Swapping side chains on a minibinder for a Spiribacter DUF4168 protein

The binder covers a helical surface of the DUF4168 domain-containing protein from Spiribacter. At its center lies a hydrophobic patch of valine, methionine and tyrosine side chains, bordered by polar and charged residues. None of these binders has been made or tested; all structures and binding effects are predictions.

The target sequence is MSLSLAALMAASMTAGAQSDGGTDFSDDQIDQFVEAQNEVMEIRNEYVQRIESTEDREEAMALEQEGNEMMVEAVEDTGLNVDTYSSIAQAASENPELAERIQSMMD

The starting 64-residue minibinder is QQQQQQRKLALQAQAIEALARYQKRGRNDPEVYERVSRLLAQAQESDDDEEIERIFREIMELLQ

In silico complex, binder last:
Amino acid sequence: MSLSLAALMAASMTAGAQSDGGTDFSDDQIDQFVEAQNEVMEIRNEYVQRIESTEDREEAMALEQEGNEMMVEAVEDTGLNVDTYSSIAQAASENPELAERIQSMMD
Amino acid sequence: QQQQQQRKLALQAQAIEALARYQKRGRNDPEVYERVSRLLAQAQESDDDEEIERIFREIMELLQ
């Protein structure tokens, strides 16, 4: 039996941002999230339809690139960084009270 | 149904974060963008929870 397994004991680095508990978002951040989510969904819906309606492969590829870039820009334009945007969405998927609050603001 | 929609929105947000990181690394491969766009459209049309999770896992792998 070989003794070659000693090199695999590197603990995975978990310097992830766990210092704030992941559920402590300001009212301004929640407002920015709602705005960004509405814009992202609008962009998704528009670009899916445009891509499906084109027969030109080069135009479809340009629309796909443009749509992906616009979604990122929409989040950043609200003033929210994309890390915080993703964290709020994940928290809402795990916390029904937060999800209900966000949903009520999007109505 | 609404729980599935909440999960889709969370997965979409995670994908947007990954897109931002991909762009910041200077990656701009049009074939990756094309495949991500098609996978997002497939996830939007799906009502199968396991398929939706698989699709977003593939998106995240493409954008690593």

The binder's first helix sets Ala13, Ile16 and Ala20 against the patch, formed by target Val40, Met71, Val72, Val82 and Tyr85. Its second helix runs past target Arg44, Met61, Glu64, Gln65 and Asn68. Each trial alters the running best, initially the starting design, and swaps carry forward only if they improve on it.

Trial 1 pairs R7M with Q14E in the first helix, and predicted affinity falls. Binder Arg7 grazes target Ser93, whereas methionine finds no steady partner. Position 14 trades a light touch on target Ser86 for a hydrogen bond to Gln90, and binder Gln12 gains one to target Arg44. These contacts do not explain the decline.

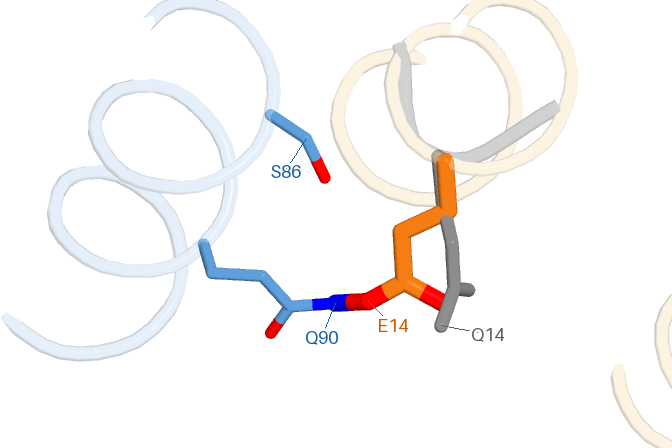
Q14E is shown near target Ser86 and Gln90, with the old side chain gray, the new one orange and target residues blue. The close-ups each come from a single predicted structure, whose polar contacts are dashed; only those that persist from model to model count as bonds in the text.

Trial 2, Q5R with L9I in the first helix, is predicted to strengthen binding. Neither side chain at position 5 holds a steady contact. Like leucine, binder Ile9 brushes target Gln37 and Ala89, and it adds a faint touch on Phe33. The cause of the gain is unclear, and both swaps carry forward.

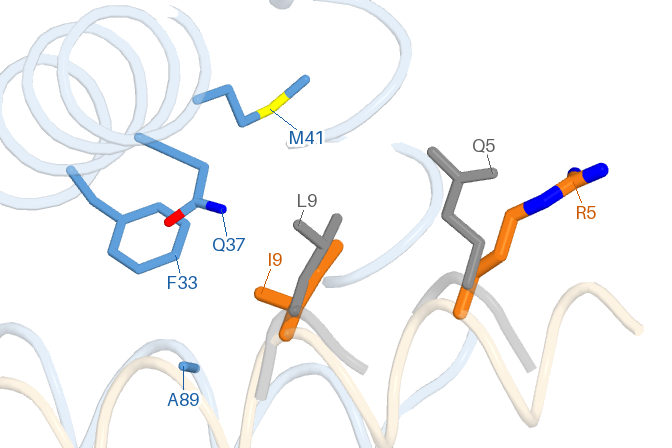
L9I and Q5R are shown with target Phe33, Gln37, Met41 and Ala89.

Trial 3 combines A10S and L19I in the first helix and is far inferior by the score. Position 10 keeps its marginal contacts, while binder Ile19 meets target Val72 as well as Asn68. Elsewhere, binder Glu34 loses its salt bridge to target Arg57, among other losses. Both new residues favor helices less than those they replace, which may contribute.

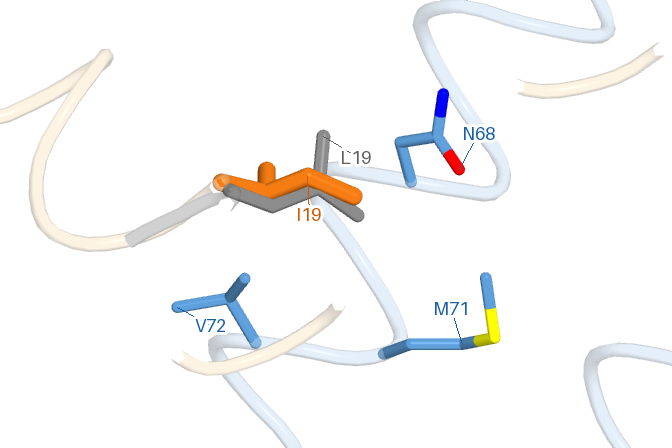
L19I is shown with target Asn68, Met71 and Val72.

Trial 4 makes I16M and S37I, one in each helix, and predicted affinity holds about level. Binder Met16 stays on the hydrophobic patch, exchanging target Val40 for Val75. Binder Ile37 keeps serine's contact with target Glu64 and adds Ile51 and Ala60. However, the pose shifts and binder Ala20 loses its packing, perhaps canceling any benefit.

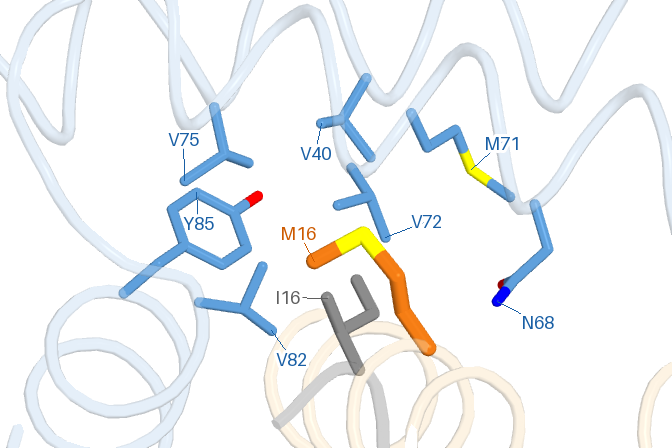
I16M is shown with target Val40, Asn68, Met71, Val72, Val75 and Tyr85.

Trial 5, S37D in the second helix, is predicted to weaken binding greatly. Serine rests against target Glu64, and aspartate puts a negative charge in the same place. Repulsion is the likely cost, consistent with the tolerance of uncharged isoleucine in trial 4. Binder Gln44 also loses its hydrogen bond to target Arg44.

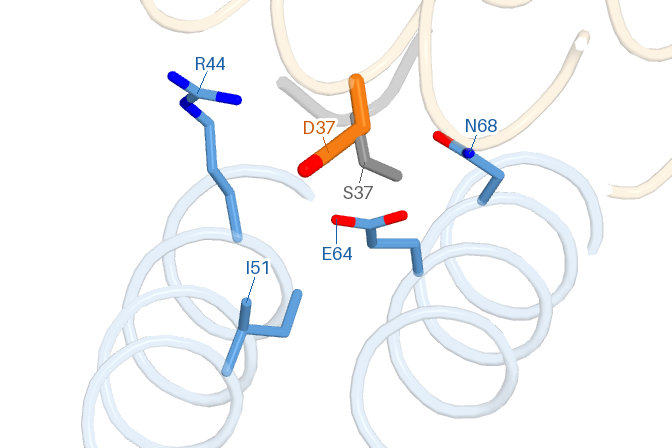
S37D is shown with target Arg44, Ile51, Glu64 and Asn68.

Trial 6 makes E34D, one helical turn away, and is inferior by the score. Binder Glu34 forms a salt bridge with target Arg57 but also lies near the like charge of target Glu64. The shorter aspartate loses the bridge and keeps the acidic neighbor, apparently leaving repulsion without compensation.

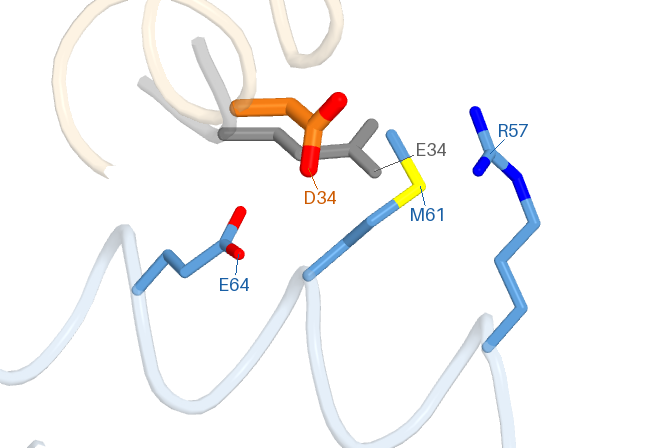
E34D is shown with target Arg57, Met61 and Glu64.

With E34A in trial 7, predicted affinity rises. Alanine also gives up the bridge to target Arg57, but it is uncharged and only skims target Glu64. Read alongside E34D, this suggests that relieving the repulsion is worth more than the salt bridge. Ala34 joins the running best.

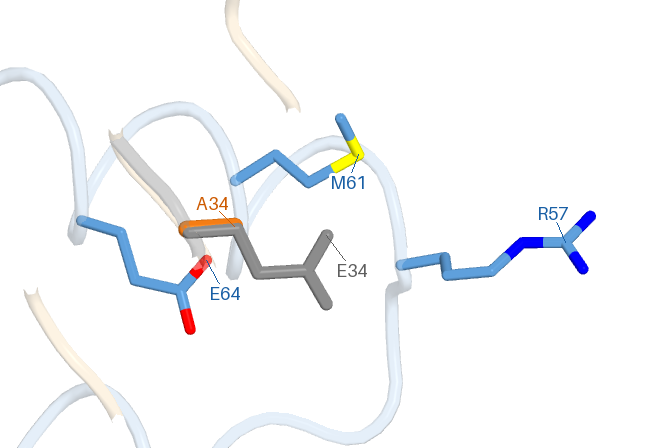
E34A is shown with target Arg57, Met61 and Glu64.

Trial 8, Q6F early in the first helix, is predicted to diminish binding. Glutamine lies against target Ser93 and Ala99, and the larger ring adds Ala92, Ile102 and Gln103. Meanwhile, binder Leu40 and Gln44 lose their hydrogen bonds to target Arg44. Extra packing by one helix may come at the other's expense.

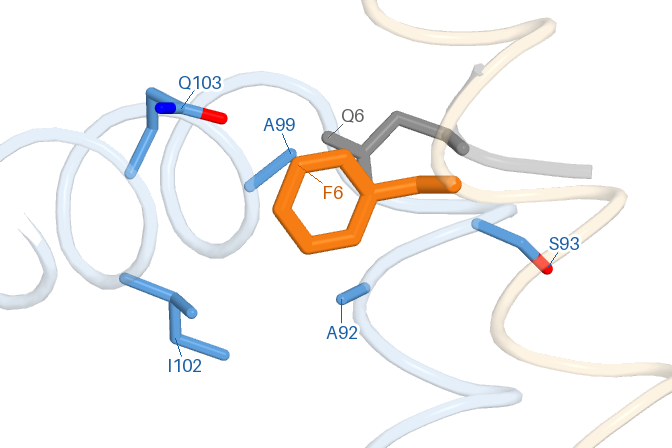
Q6F is shown with target Ala92, Ser93, Ala99, Ile102 and Gln103.

Trial 9 brings P30N and L40M to the second helix, and predicted affinity falls. Binder Pro30 sits against target Met61, which asparagine hardly reaches. Binder Met40 retains the backbone hydrogen bond to target Arg44 and adds packing there and on Met71, while binder Tyr33 loses packing against target Asn68. The losses may outweigh the gains, but neither swap is isolated.

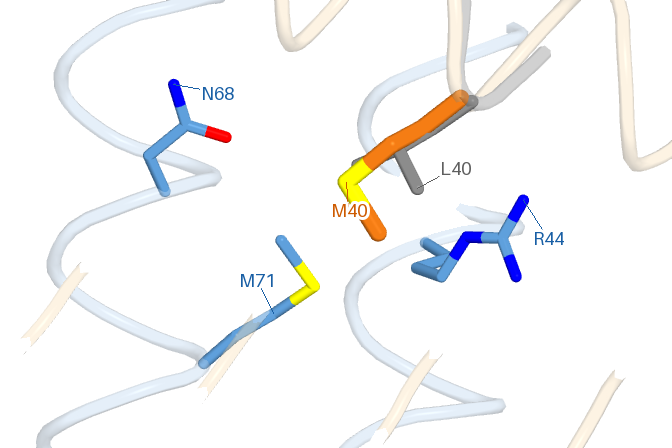
L40M is shown with target Arg44, Asn68 and Met71.

Trial 10, Y33H in the second helix, is predicted to boost binding greatly. Tyrosine leans on target Gln65 and Asn68, with a backbone hydrogen bond to the latter. Histidine keeps that bond and the Gln65 contact, and replaces the packing on Asn68 with another hydrogen bond. A smaller ring that can donate or accept such bonds plausibly suits these amide neighbors. His33 carries forward.

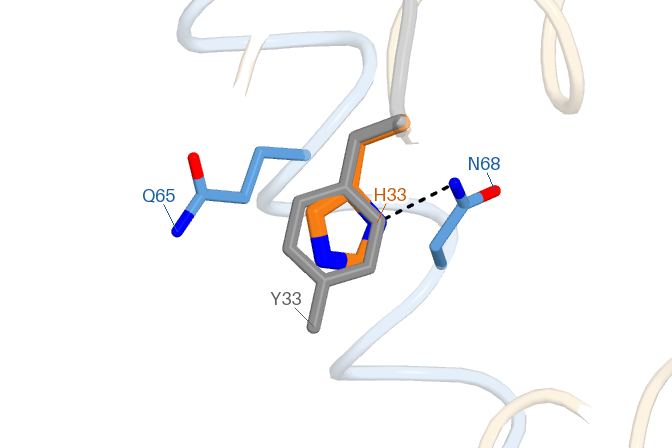
Y33H is shown with target Gln65 and Asn68, the old binder laid onto the new pose.

Trial 11 makes Q6L and leaves predicted binding essentially unchanged. Leucine touches target Ser93 and Ala99 just as glutamine does, so greater hydrophobicity seems to earn nothing here. The running best keeps Gln6.

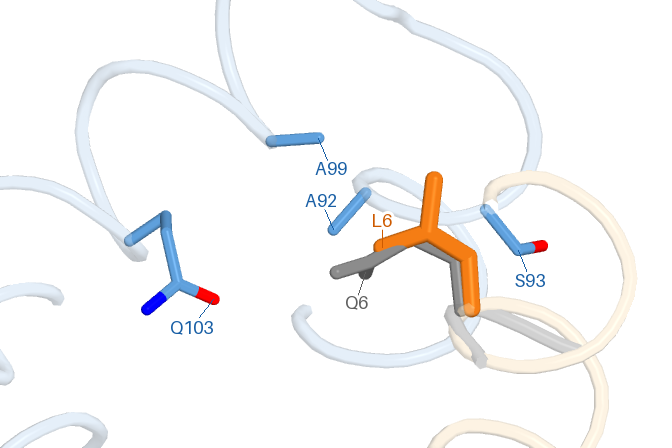
Q6L is shown with target Ala92, Ser93, Ala99 and Gln103.

Trial 12 couples I16Y with R38N, and predicted affinity falls steeply. Binder Ile16 nestles among target Val40, Met71, Val72 and Tyr85, but the variant adopts a different pose, with its tyrosine against target Phe33, Gln37, Ala92 and Ile102. In the second helix, asparagine forfeits binder Arg38's salt bridge to target Glu64. Excess bulk in the patch, the lost attraction or both could be responsible.

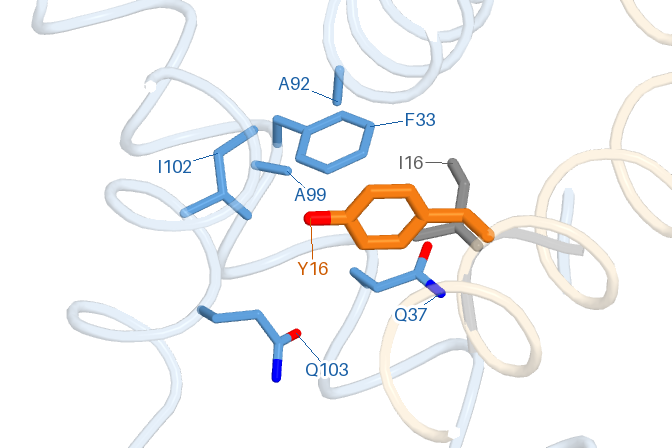
I16Y is shown with target Phe33, Gln37, Ala92 and Ile102, the old binder laid onto the new pose.

Trial 13, A13V in the first helix, is far inferior by the score. Alanine fits against target Tyr85, whereas the valine variant cannot be placed reliably on the target. There may be no room for a branched side chain.

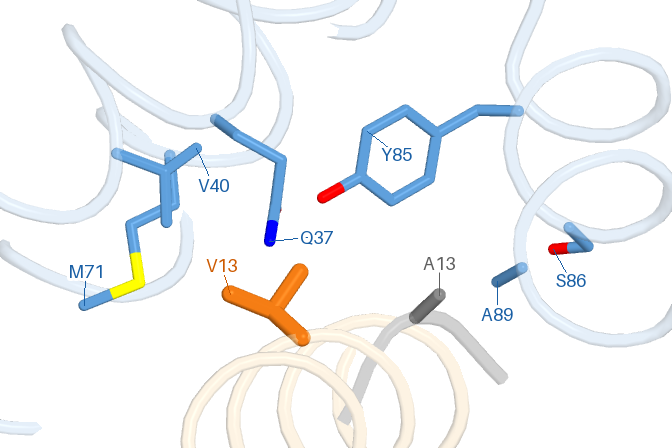
A13V is shown with target Gln37, Val40, Met71, Tyr85, Ser86 and Ala89.

Trial 14 reverses a first-helix charge with E17K and roughly ties the running best by the score. Both side chains lie along target Val82, Asp83 and Ser86. Lysine turns the like-charge pairing with Asp83 into a salt bridge but drops the hydrogen bond to Ser86, possibly an even trade. Binder Glu17 stays.

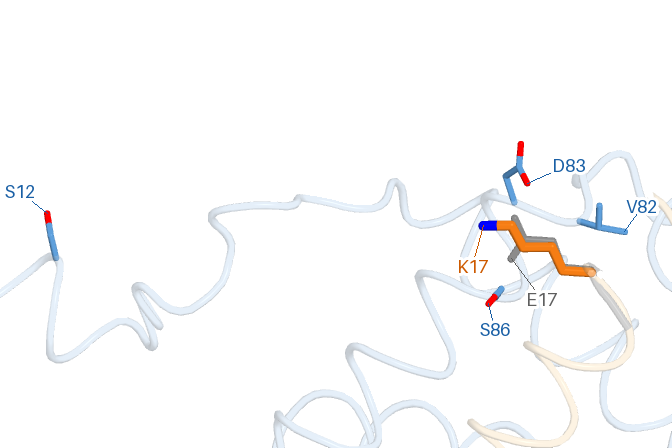
E17K is shown with target Val82, Asp83 and Ser86.

Trial 15, A13K, is predicted to weaken binding severely. Alanine's contact with target Tyr85 again gives way to an uncertain pose, so no new contacts can be trusted. Valine and lysine differ chemically but are both larger than alanine, which points to limited space.

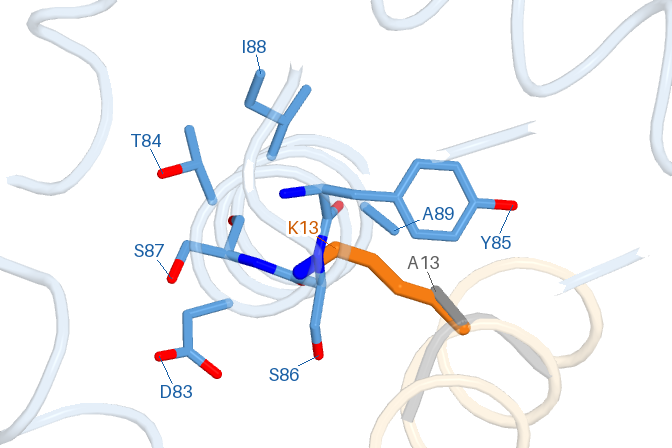
A13K is shown with target Tyr85, Ser86 and Ala89, the variant laid onto the earlier design's pose.

Trial 16 undoes an earlier swap with I9L, and predicted affinity scarcely moves. Either isomer lightly touches target Gln37 and Ala89, though binder Ile16 now loses its contact with target Tyr85. This hints that Q5R mattered more in trial 2, although the design has changed since. Binder Ile9 stays.

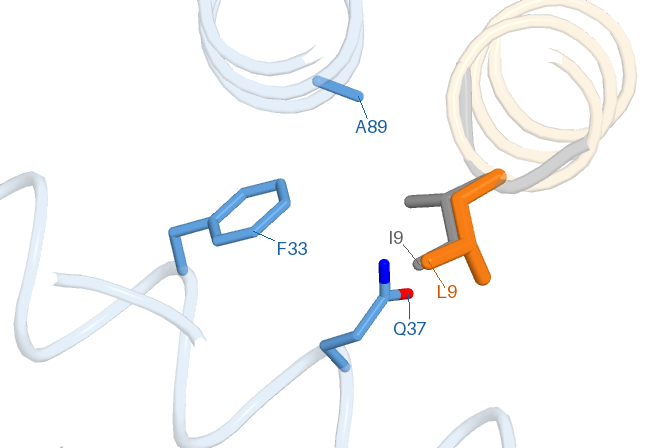
I9L is shown with target Phe33, Gln37 and Ala89.

The overall best is the design from trial 10, carrying Q5R, L9I, Y33H and E34A. It is far superior to the start by the score, and its interface is confidently modeled. In that model, binder Arg5 forms a hydrogen bond with target Gln103, and binder Ala34 rests on target Met61.

Its sequence is QQQQRQRKIALQAQAIEALARYQKRGRNDPEVHARVSRLLAQAQESDDDEEIERIFREIMELLQ

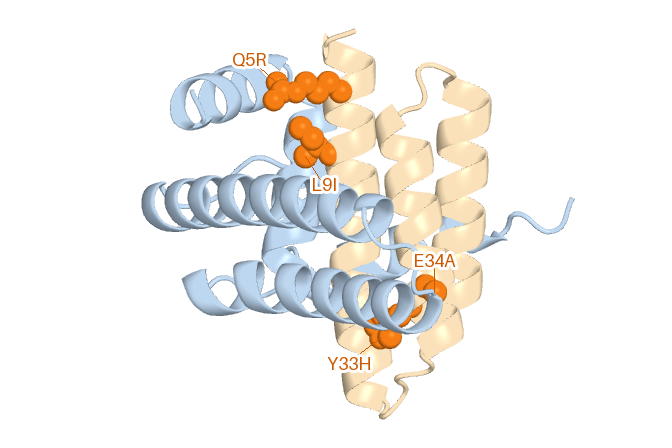
The whole final complex is shown with the target pale blue, the binder pale orange and side chains that differ from the start as orange spheres.

The predictions favor a binder whose first helix covers the hydrophobic patch with a very small residue at 13, an aliphatic one such as isoleucine at 16, and Ala20 alongside. Larger residues at 13 are best avoided, and tyrosine at 16 is suspect. At the rim, binder position 6 accepts glutamine or leucine better than phenylalanine, and position 17 accepts either glutamate or lysine.

On the second helix, the predictions favor histidine at 33 to hydrogen-bond with target Asn68, and uncharged residues such as alanine at 34 and serine at 37. Acidic side chains at 34 and 37, beside target Glu64, are the ones to avoid. The favored design meets that glutamate with binder Arg38 and preserves the hydrogen bonds from binder Gln12, Leu40 and Gln44 to target Arg44.